# Substitutions in a nanobody against a Brachyspira putative nudix hydrolase

Target, the putative nudix hydrolase (possibly one domain of it): MAFSDNERMIFGKGVGCVVIKDGKVLLGRHNYGRGKGLLIIPGGFINEGELPAEAAEREVLEETNVKVKTKEIVSMRFTENDWYLMFRAEYISGEAKVNDSENSEVIWLDVEEALNKKDVPPLSKEAIKSCLKFINSENKYAMSIKEDYDASRELGSYAYYD

Starting nanobody: QVQLVETGGGLVQPGGSLRLSCAASGFISPKGPMGWARQVPGKGLEWVSRISYLGGTLYQDSVKGRFTISRDNAKSTVYLQMNSLKPEDTAVYYCAKNEKVAGEFSLLWGQGTQVTVSS

Backbone model:
Amino acid sequence: MAFSDNERMIFGKGVGCVVIKDGKVLLGRHNYGRGKGLLIIPGGFINEGELPAEAAEREVLEETNVKVKTKEIVSMRFTENDWYLMFRAEYISGEAKVNDSENSEVIWLDVEEALNKKDVPPLSKEAIKSCLKFINSENKYAMSIKEDYDASRELGSYAYYD
Amino acid sequence: QVQLVETGGGLVQPGGSLRLSCAASGFISPKGPMGWARQVPGKGLEWVSRISYLGGTLYQDSVKGRFTISRDNAKSTVYLQMNSLKPEDTAVYYCAKNEKVAGEFSLLWGQGTQVTVSS
């Protein structure tokens, strides 16, 4: 179906986190829908009043019980109606476990194993690869959060990446 | 396999009202935005309205004040109350929902329901 130019809107705004710790990546096994049984990067949709990084951190905690801090945007995906941001995120605390009703398991999986595993879908693999490309790159192409930047209430809430 | 199914379309006179409903044929996550698009005869598809999981709404300018979108998160169902209908609202109306599928975010579409506004 083709949309008219004047009536387009951003319908969905999605975020996710690649969390790598000790050579292992954090994944959740979906338990419903078309992706049932597949191991995926934790993530979800942005709610009103959330910045993308806040939504990404919330979704990881809600799904996996793992508290993380987002760092770089390591990939972006755009469609006609939707956009998605994938962050590299650092582990802070928490024992990985199923923490919602939408996952049947939550695991730390060896990164090399995840990249070759049949039940890790292509887009989860691509997100992991983008994160590894950033980690292993001398040039650090991904945008990093500007840590010393803070916005006043009068300017609204935002995070700045350069 | 899971399908969105629209109901409530039909023939109505100008100035009339219709209420569209959209439900899934099986389990879907209650999260993610839901909405309505329409295809007016001879034109491309256009977004009509969108509602977020927490209830934030967006409307196309031509329907603001006349149409109201709502959702029931417990049933993963979305509704479109259409008041003060005009001949220009004649279209096939499609329900849409973003789904998180295996590390992807995609739109799940309904089959559509015909709304005809004719005197």

The binder's framework lay along the target's N-terminal loop, from M1 to F11. CDR1 met target Y32, F45, E62 and E102, while CDR2 reached target N47 and E48. CDR3 covered target strand residues including G14, F45 and Y84, and extended to target P121 and L123. Numbering is sequential along each chain and follows no antibody scheme.

All structures and binding outcomes were computed, with no experiment behind them. Each substitution was made in the parent, meaning the best design so far.

## Trial 1: S106Y

When S106Y was applied, predicted binding stayed flat. In CDR3, serine had hydrogen-bonded to target R34, and tyrosine packed against it instead, apparently an even trade. The parent kept serine.

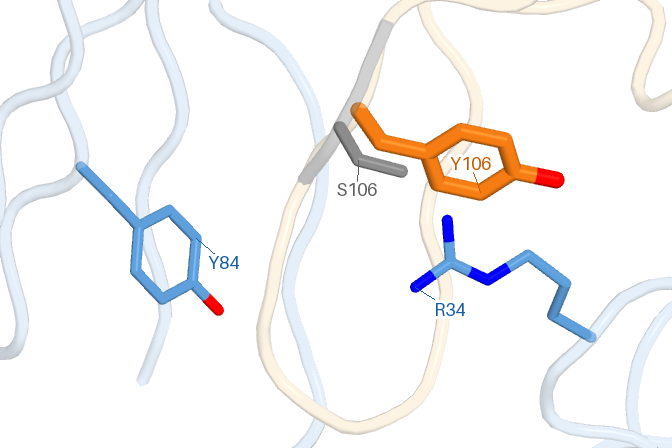
S106Y beside target R34 and Y84, with the old side chain gray, the new one orange and target residues blue. Here and below, any dashes link polar atoms that lie close in one sampled model; a bond that most other predictions lack is treated as absent in the text.

## Trial 2: V101S

In terms of modelled binding, V101S was neither a gain nor a loss. The CDR3 valine had rested on target R34, whereas serine only grazed R34 and G35. Binder S106 also lost its hydrogen bond to that arginine, suggesting that neither contact mattered much. Valine stayed.

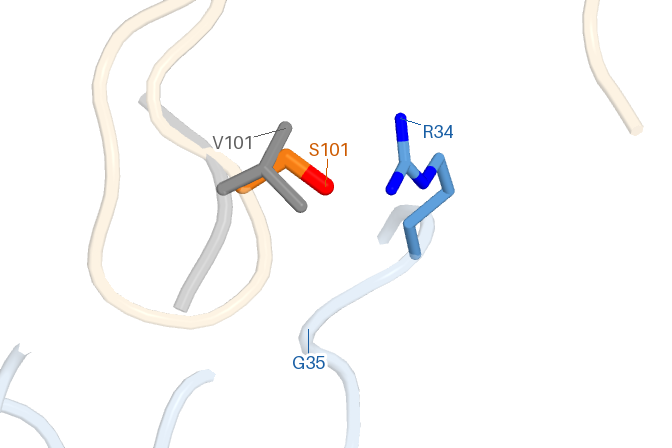
V101S with target R34 and G35.

## Trial 3: F105R

The F105R variant was predicted to bind about as strongly as the parent and was set aside. Like the CDR3 phenylalanine, arginine packed against target F45 and Y84, but it exchanged target G14 for D82. Its long, flat-ended side chain may have stood in for the ring.

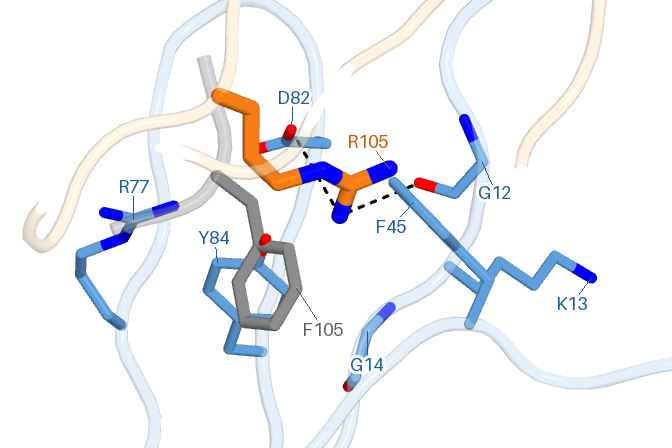
F105R among target G14, F45, D82 and Y84.

## Trial 4: L107I

L107I altered CDR3 and left the computed grip as it was. Both isomers lay against target F11 and N81, so the branching seemed unimportant. Leucine was retained.

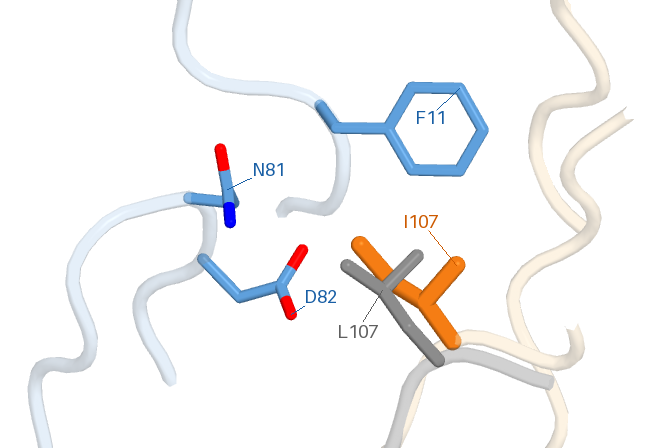
L107I near target F11, N81 and D82.

## Trial 5: R50K

Introduced into CDR2, R50K conserved the predicted affinity. Lysine reproduced arginine's packing with target M9 and F11 and its hydrogen bond to the F11 backbone. An added bond to the backbone of target I10 brought no evident benefit, and arginine remained.

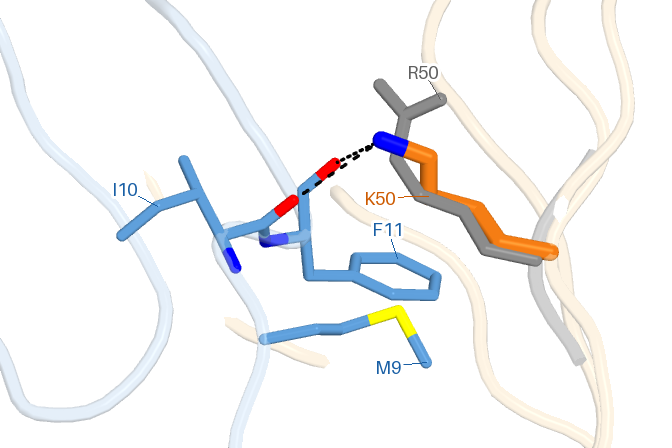
R50K alongside target M9, I10 and F11.

## Trial 6: P33L

With P33L applied, predicted binding went down. The CDR1 proline had sat against target F11 and F45. The leucine variant could not be placed reliably, so no new contacts explained the loss, though proline's compact, rigid ring may have suited the loop. Proline stayed.

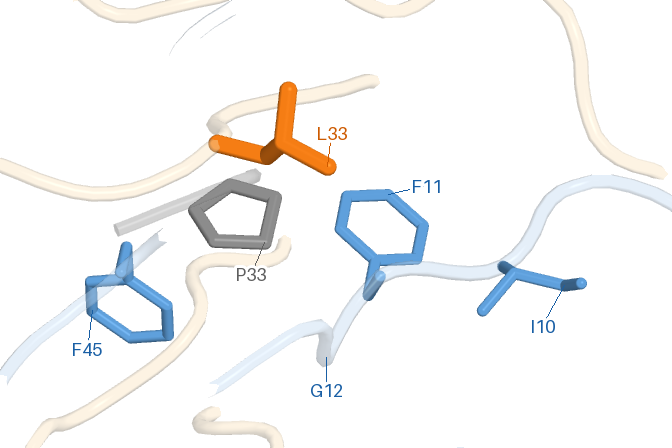
P33L with target I10, F11 and F45.

## Trial 7: G103M

For predicted binding, G103M was an improvement over the parent. The CDR3 glycine had only brushed target I40, L123 and S124. Methionine packed against target I41, Y84, M86, L123 and S124, and its backbone hydrogen-bonded to target R77. The flexible nonpolar side chain probably filled a largely hydrophobic pocket between strands and helix that glycine had left empty. This variant became the parent.

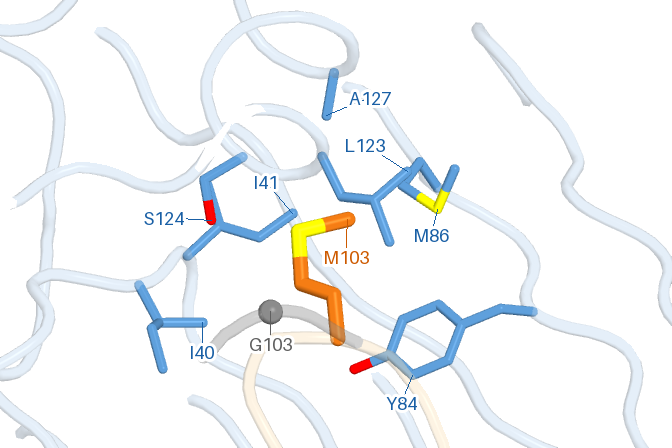
G103M among target I40, I41, Y84, M86, L123 and S124.

## Trial 8: F105Y

The F105Y variant was modelled as binding less strongly than the parent. Phenylalanine now lay against target G12, K13, G14, F45, D82 and Y84, with a backbone hydrogen bond to D82. Tyrosine kept only the D82 packing. A hydroxyl on a rigid ring may have fitted poorly where flexible arginine had adapted, albeit in an earlier parent. Phenylalanine was kept.

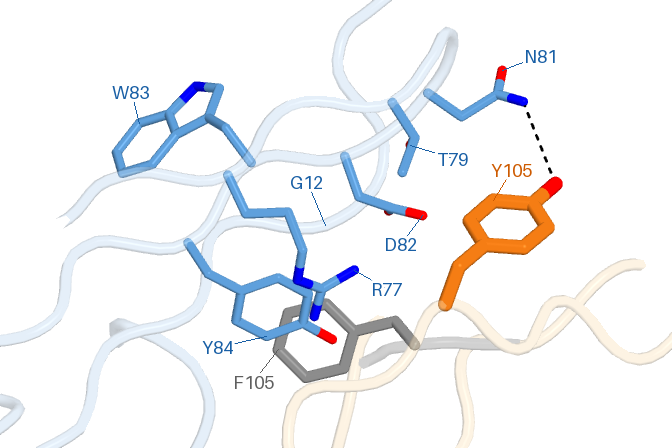
F105Y near target G12, R77, D82 and Y84.

## Trial 9: G56Y

CDR2 was altered by G56Y, and the expected grip was unchanged. A backbone hydrogen bond to target E48 gave way to packing against the same residue, apparently of similar worth. Glycine remained.

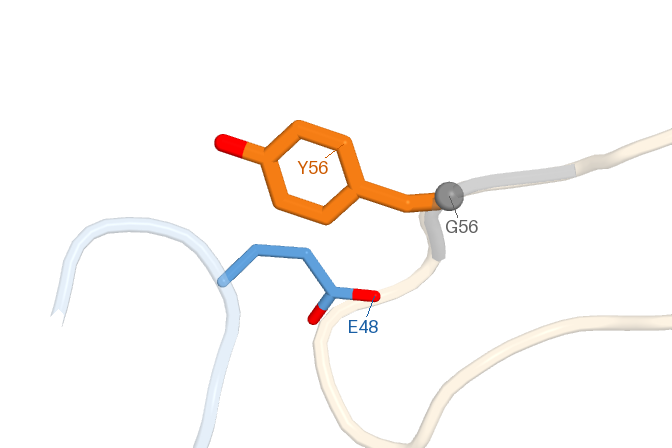
G56Y beside target E48.

## Trial 10: N98L

Placed in CDR3, N98L improved the computed affinity. In this parent asparagine packed against target I10 and F45. Leucine did likewise, and binder K100 gained contact with target G44. A nonpolar side chain probably suited these hydrophobic neighbors better than an amide, which is costly to remove from water. N98L was carried forward.

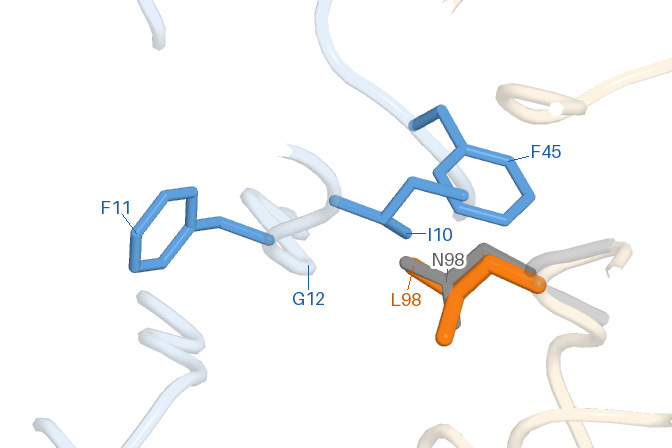
N98L with target I10, F11, G12 and F45.

## Trial 11: K100L

When K100L was applied, predicted binding went up. The CDR3 lysine had formed a salt bridge with target E63 and a hydrogen bond to the backbone of target G43. Leucine gave up both, kept the packing with target G44 and F45, and added target Y84. The polar bonds may not have repaid the cost of burying a charge. K100L joined the parent.

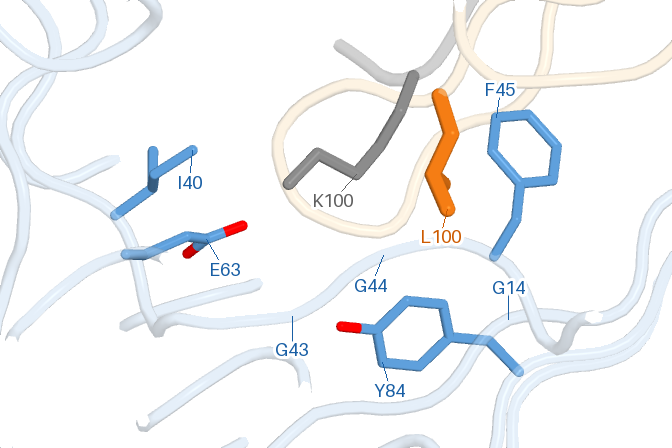
K100L among target G43, G44, F45, E63 and Y84.

## Trial 12: G55R

In modelled binding, G55R neither gained nor lost ground. The CDR2 glycine had skimmed target E48, and arginine found no lasting partner, presumably facing solvent. The substitution was not kept.

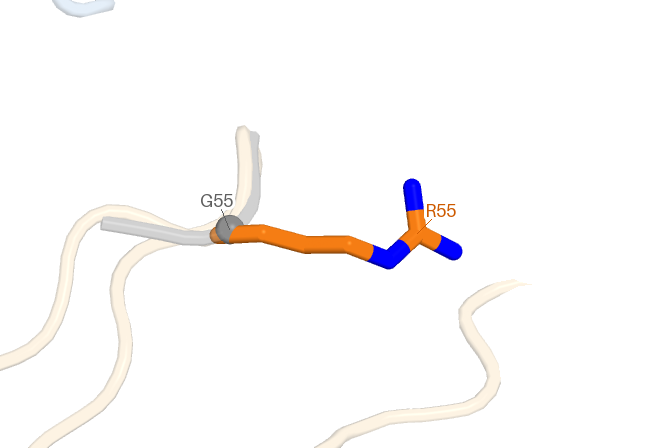
G55R, with no target residue near enough to draw.

## Trial 13: L54Y

The L54Y variant was expected to bind less strongly than the parent. In CDR2, leucine had rested on target N47. Tyrosine kept that contact, hydrogen-bonded to N47 and reached target E48, so the contacts did not explain the decline. Leucine stayed.

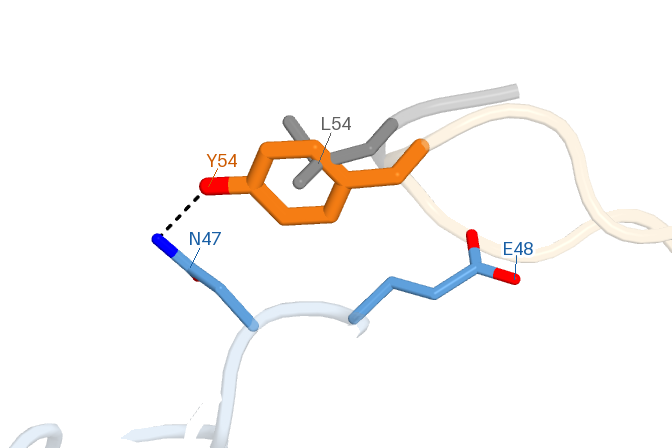
L54Y beside target N47 and E48.

## Trial 14: E104P

E104P altered CDR3 and greatly loosened the predicted grip. Proline retained glutamate's packing with target L123 but lost the salt bridge to target R77, and binder F105 slipped away from target G12 and K13. Both the missing charge and a constrained backbone could have contributed. Glutamate was retained.

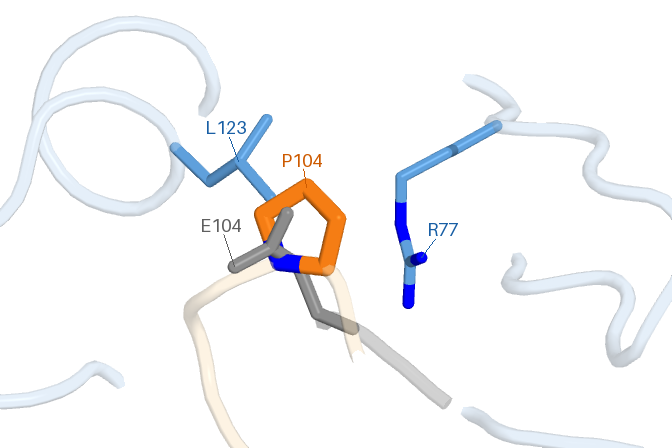
E104P with target R77 and L123.

## Trial 15: A102L

Introduced into CDR3, A102L preserved the modelled affinity. Alanine had touched target I40 and P121, and leucine also reached target R34, G35 and L38. Shifts nearby, including binder M103 losing target M86, may have offset the added packing. Alanine remained.

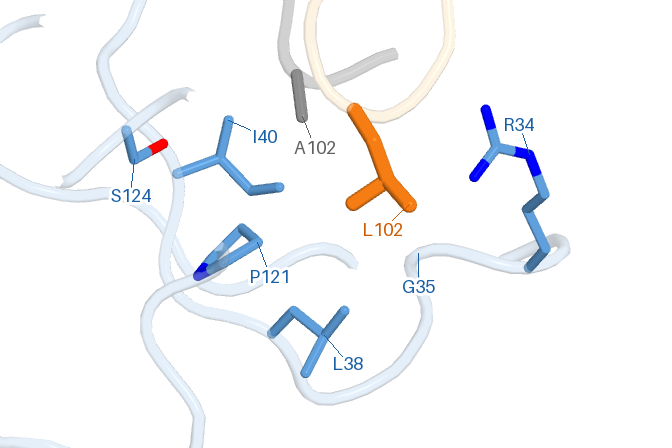
A102L among target R34, G35, L38, I40 and P121.

## Trial 16: E104D

With E104D applied, computed binding stayed level. Aspartate lost the packing with target L123 but kept the salt bridge to target R77, adding a salt bridge and backbone hydrogen bond to target R34. Set beside E104P, this suggested that charge or backbone freedom mattered more than length. The parent was unchanged.

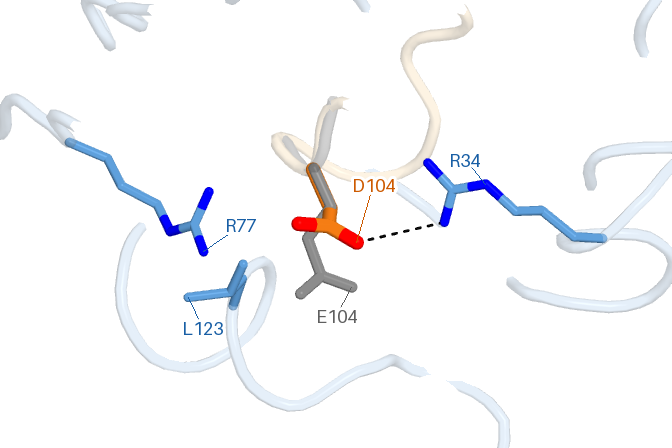
E104D near target R34, R77 and L123.

## Trial 17: A102V

For predicted binding, A102V was no better or worse than the parent and was not adopted. Valine met target I40 and P121 just as alanine had. As with leucine, extra bulk came with binder M103 gaining target I40 and S124 but losing target M86.

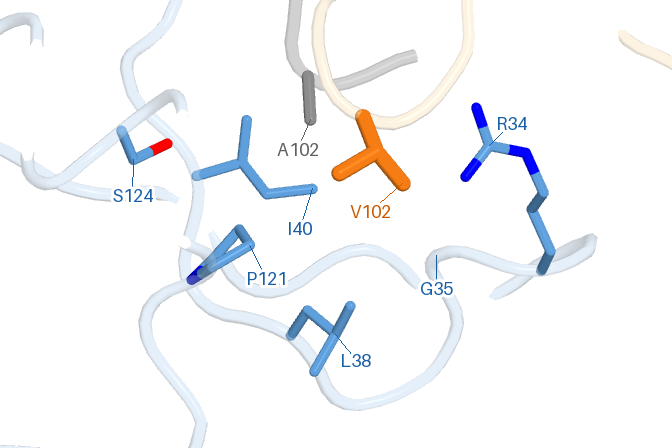
A102V with target I40, P121 and S124.

## The design with G103M, N98L and K100L

The best design carried these three CDR3 substitutions. Its predicted binding ranked far above that of the start, and its interface was modelled with confidence.

Final nanobody: QVQLVETGGGLVQPGGSLRLSCAASGFISPKGPMGWARQVPGKGLEWVSRISYLGGTLYQDSVKGRFTISRDNAKSTVYLQMNSLKPEDTAVYYCAKLELVAMEFSLLWGQGTQVTVSS

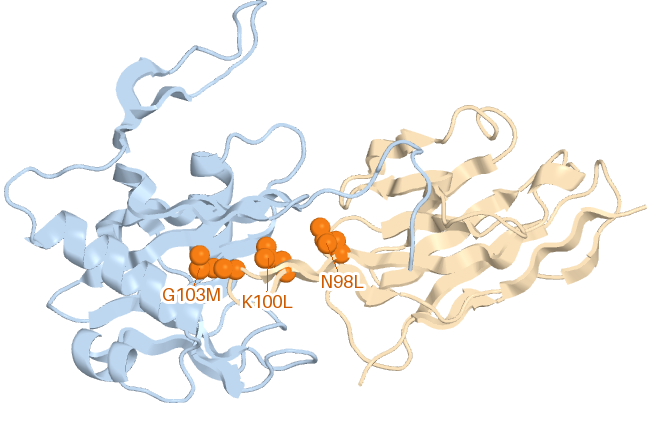
The whole final complex, with the target pale blue, the binder pale orange and binder L98, L100 and M103 as orange spheres.

## What this target wants from a binder

The predictions favored a hydrophobic CDR3 core: leucines at binder positions 98 and 100 around target F45, and methionine at 103 against target Y84, M86 and L123. Beside these, they favored an acidic residue at binder 104, paired with target R77. Phenylalanine suited binder 105, where arginine was also tolerated in the starting design. Binder framework residues L45, W47 and W109 held the target's N-terminal loop, though they were never varied.

Extra bulk at binder positions 55, 56, 102 and 106 brought no predicted gain. The predictions argued against leucine in place of binder P33, tyrosine at 54 or 105 and, most strongly, proline at 104.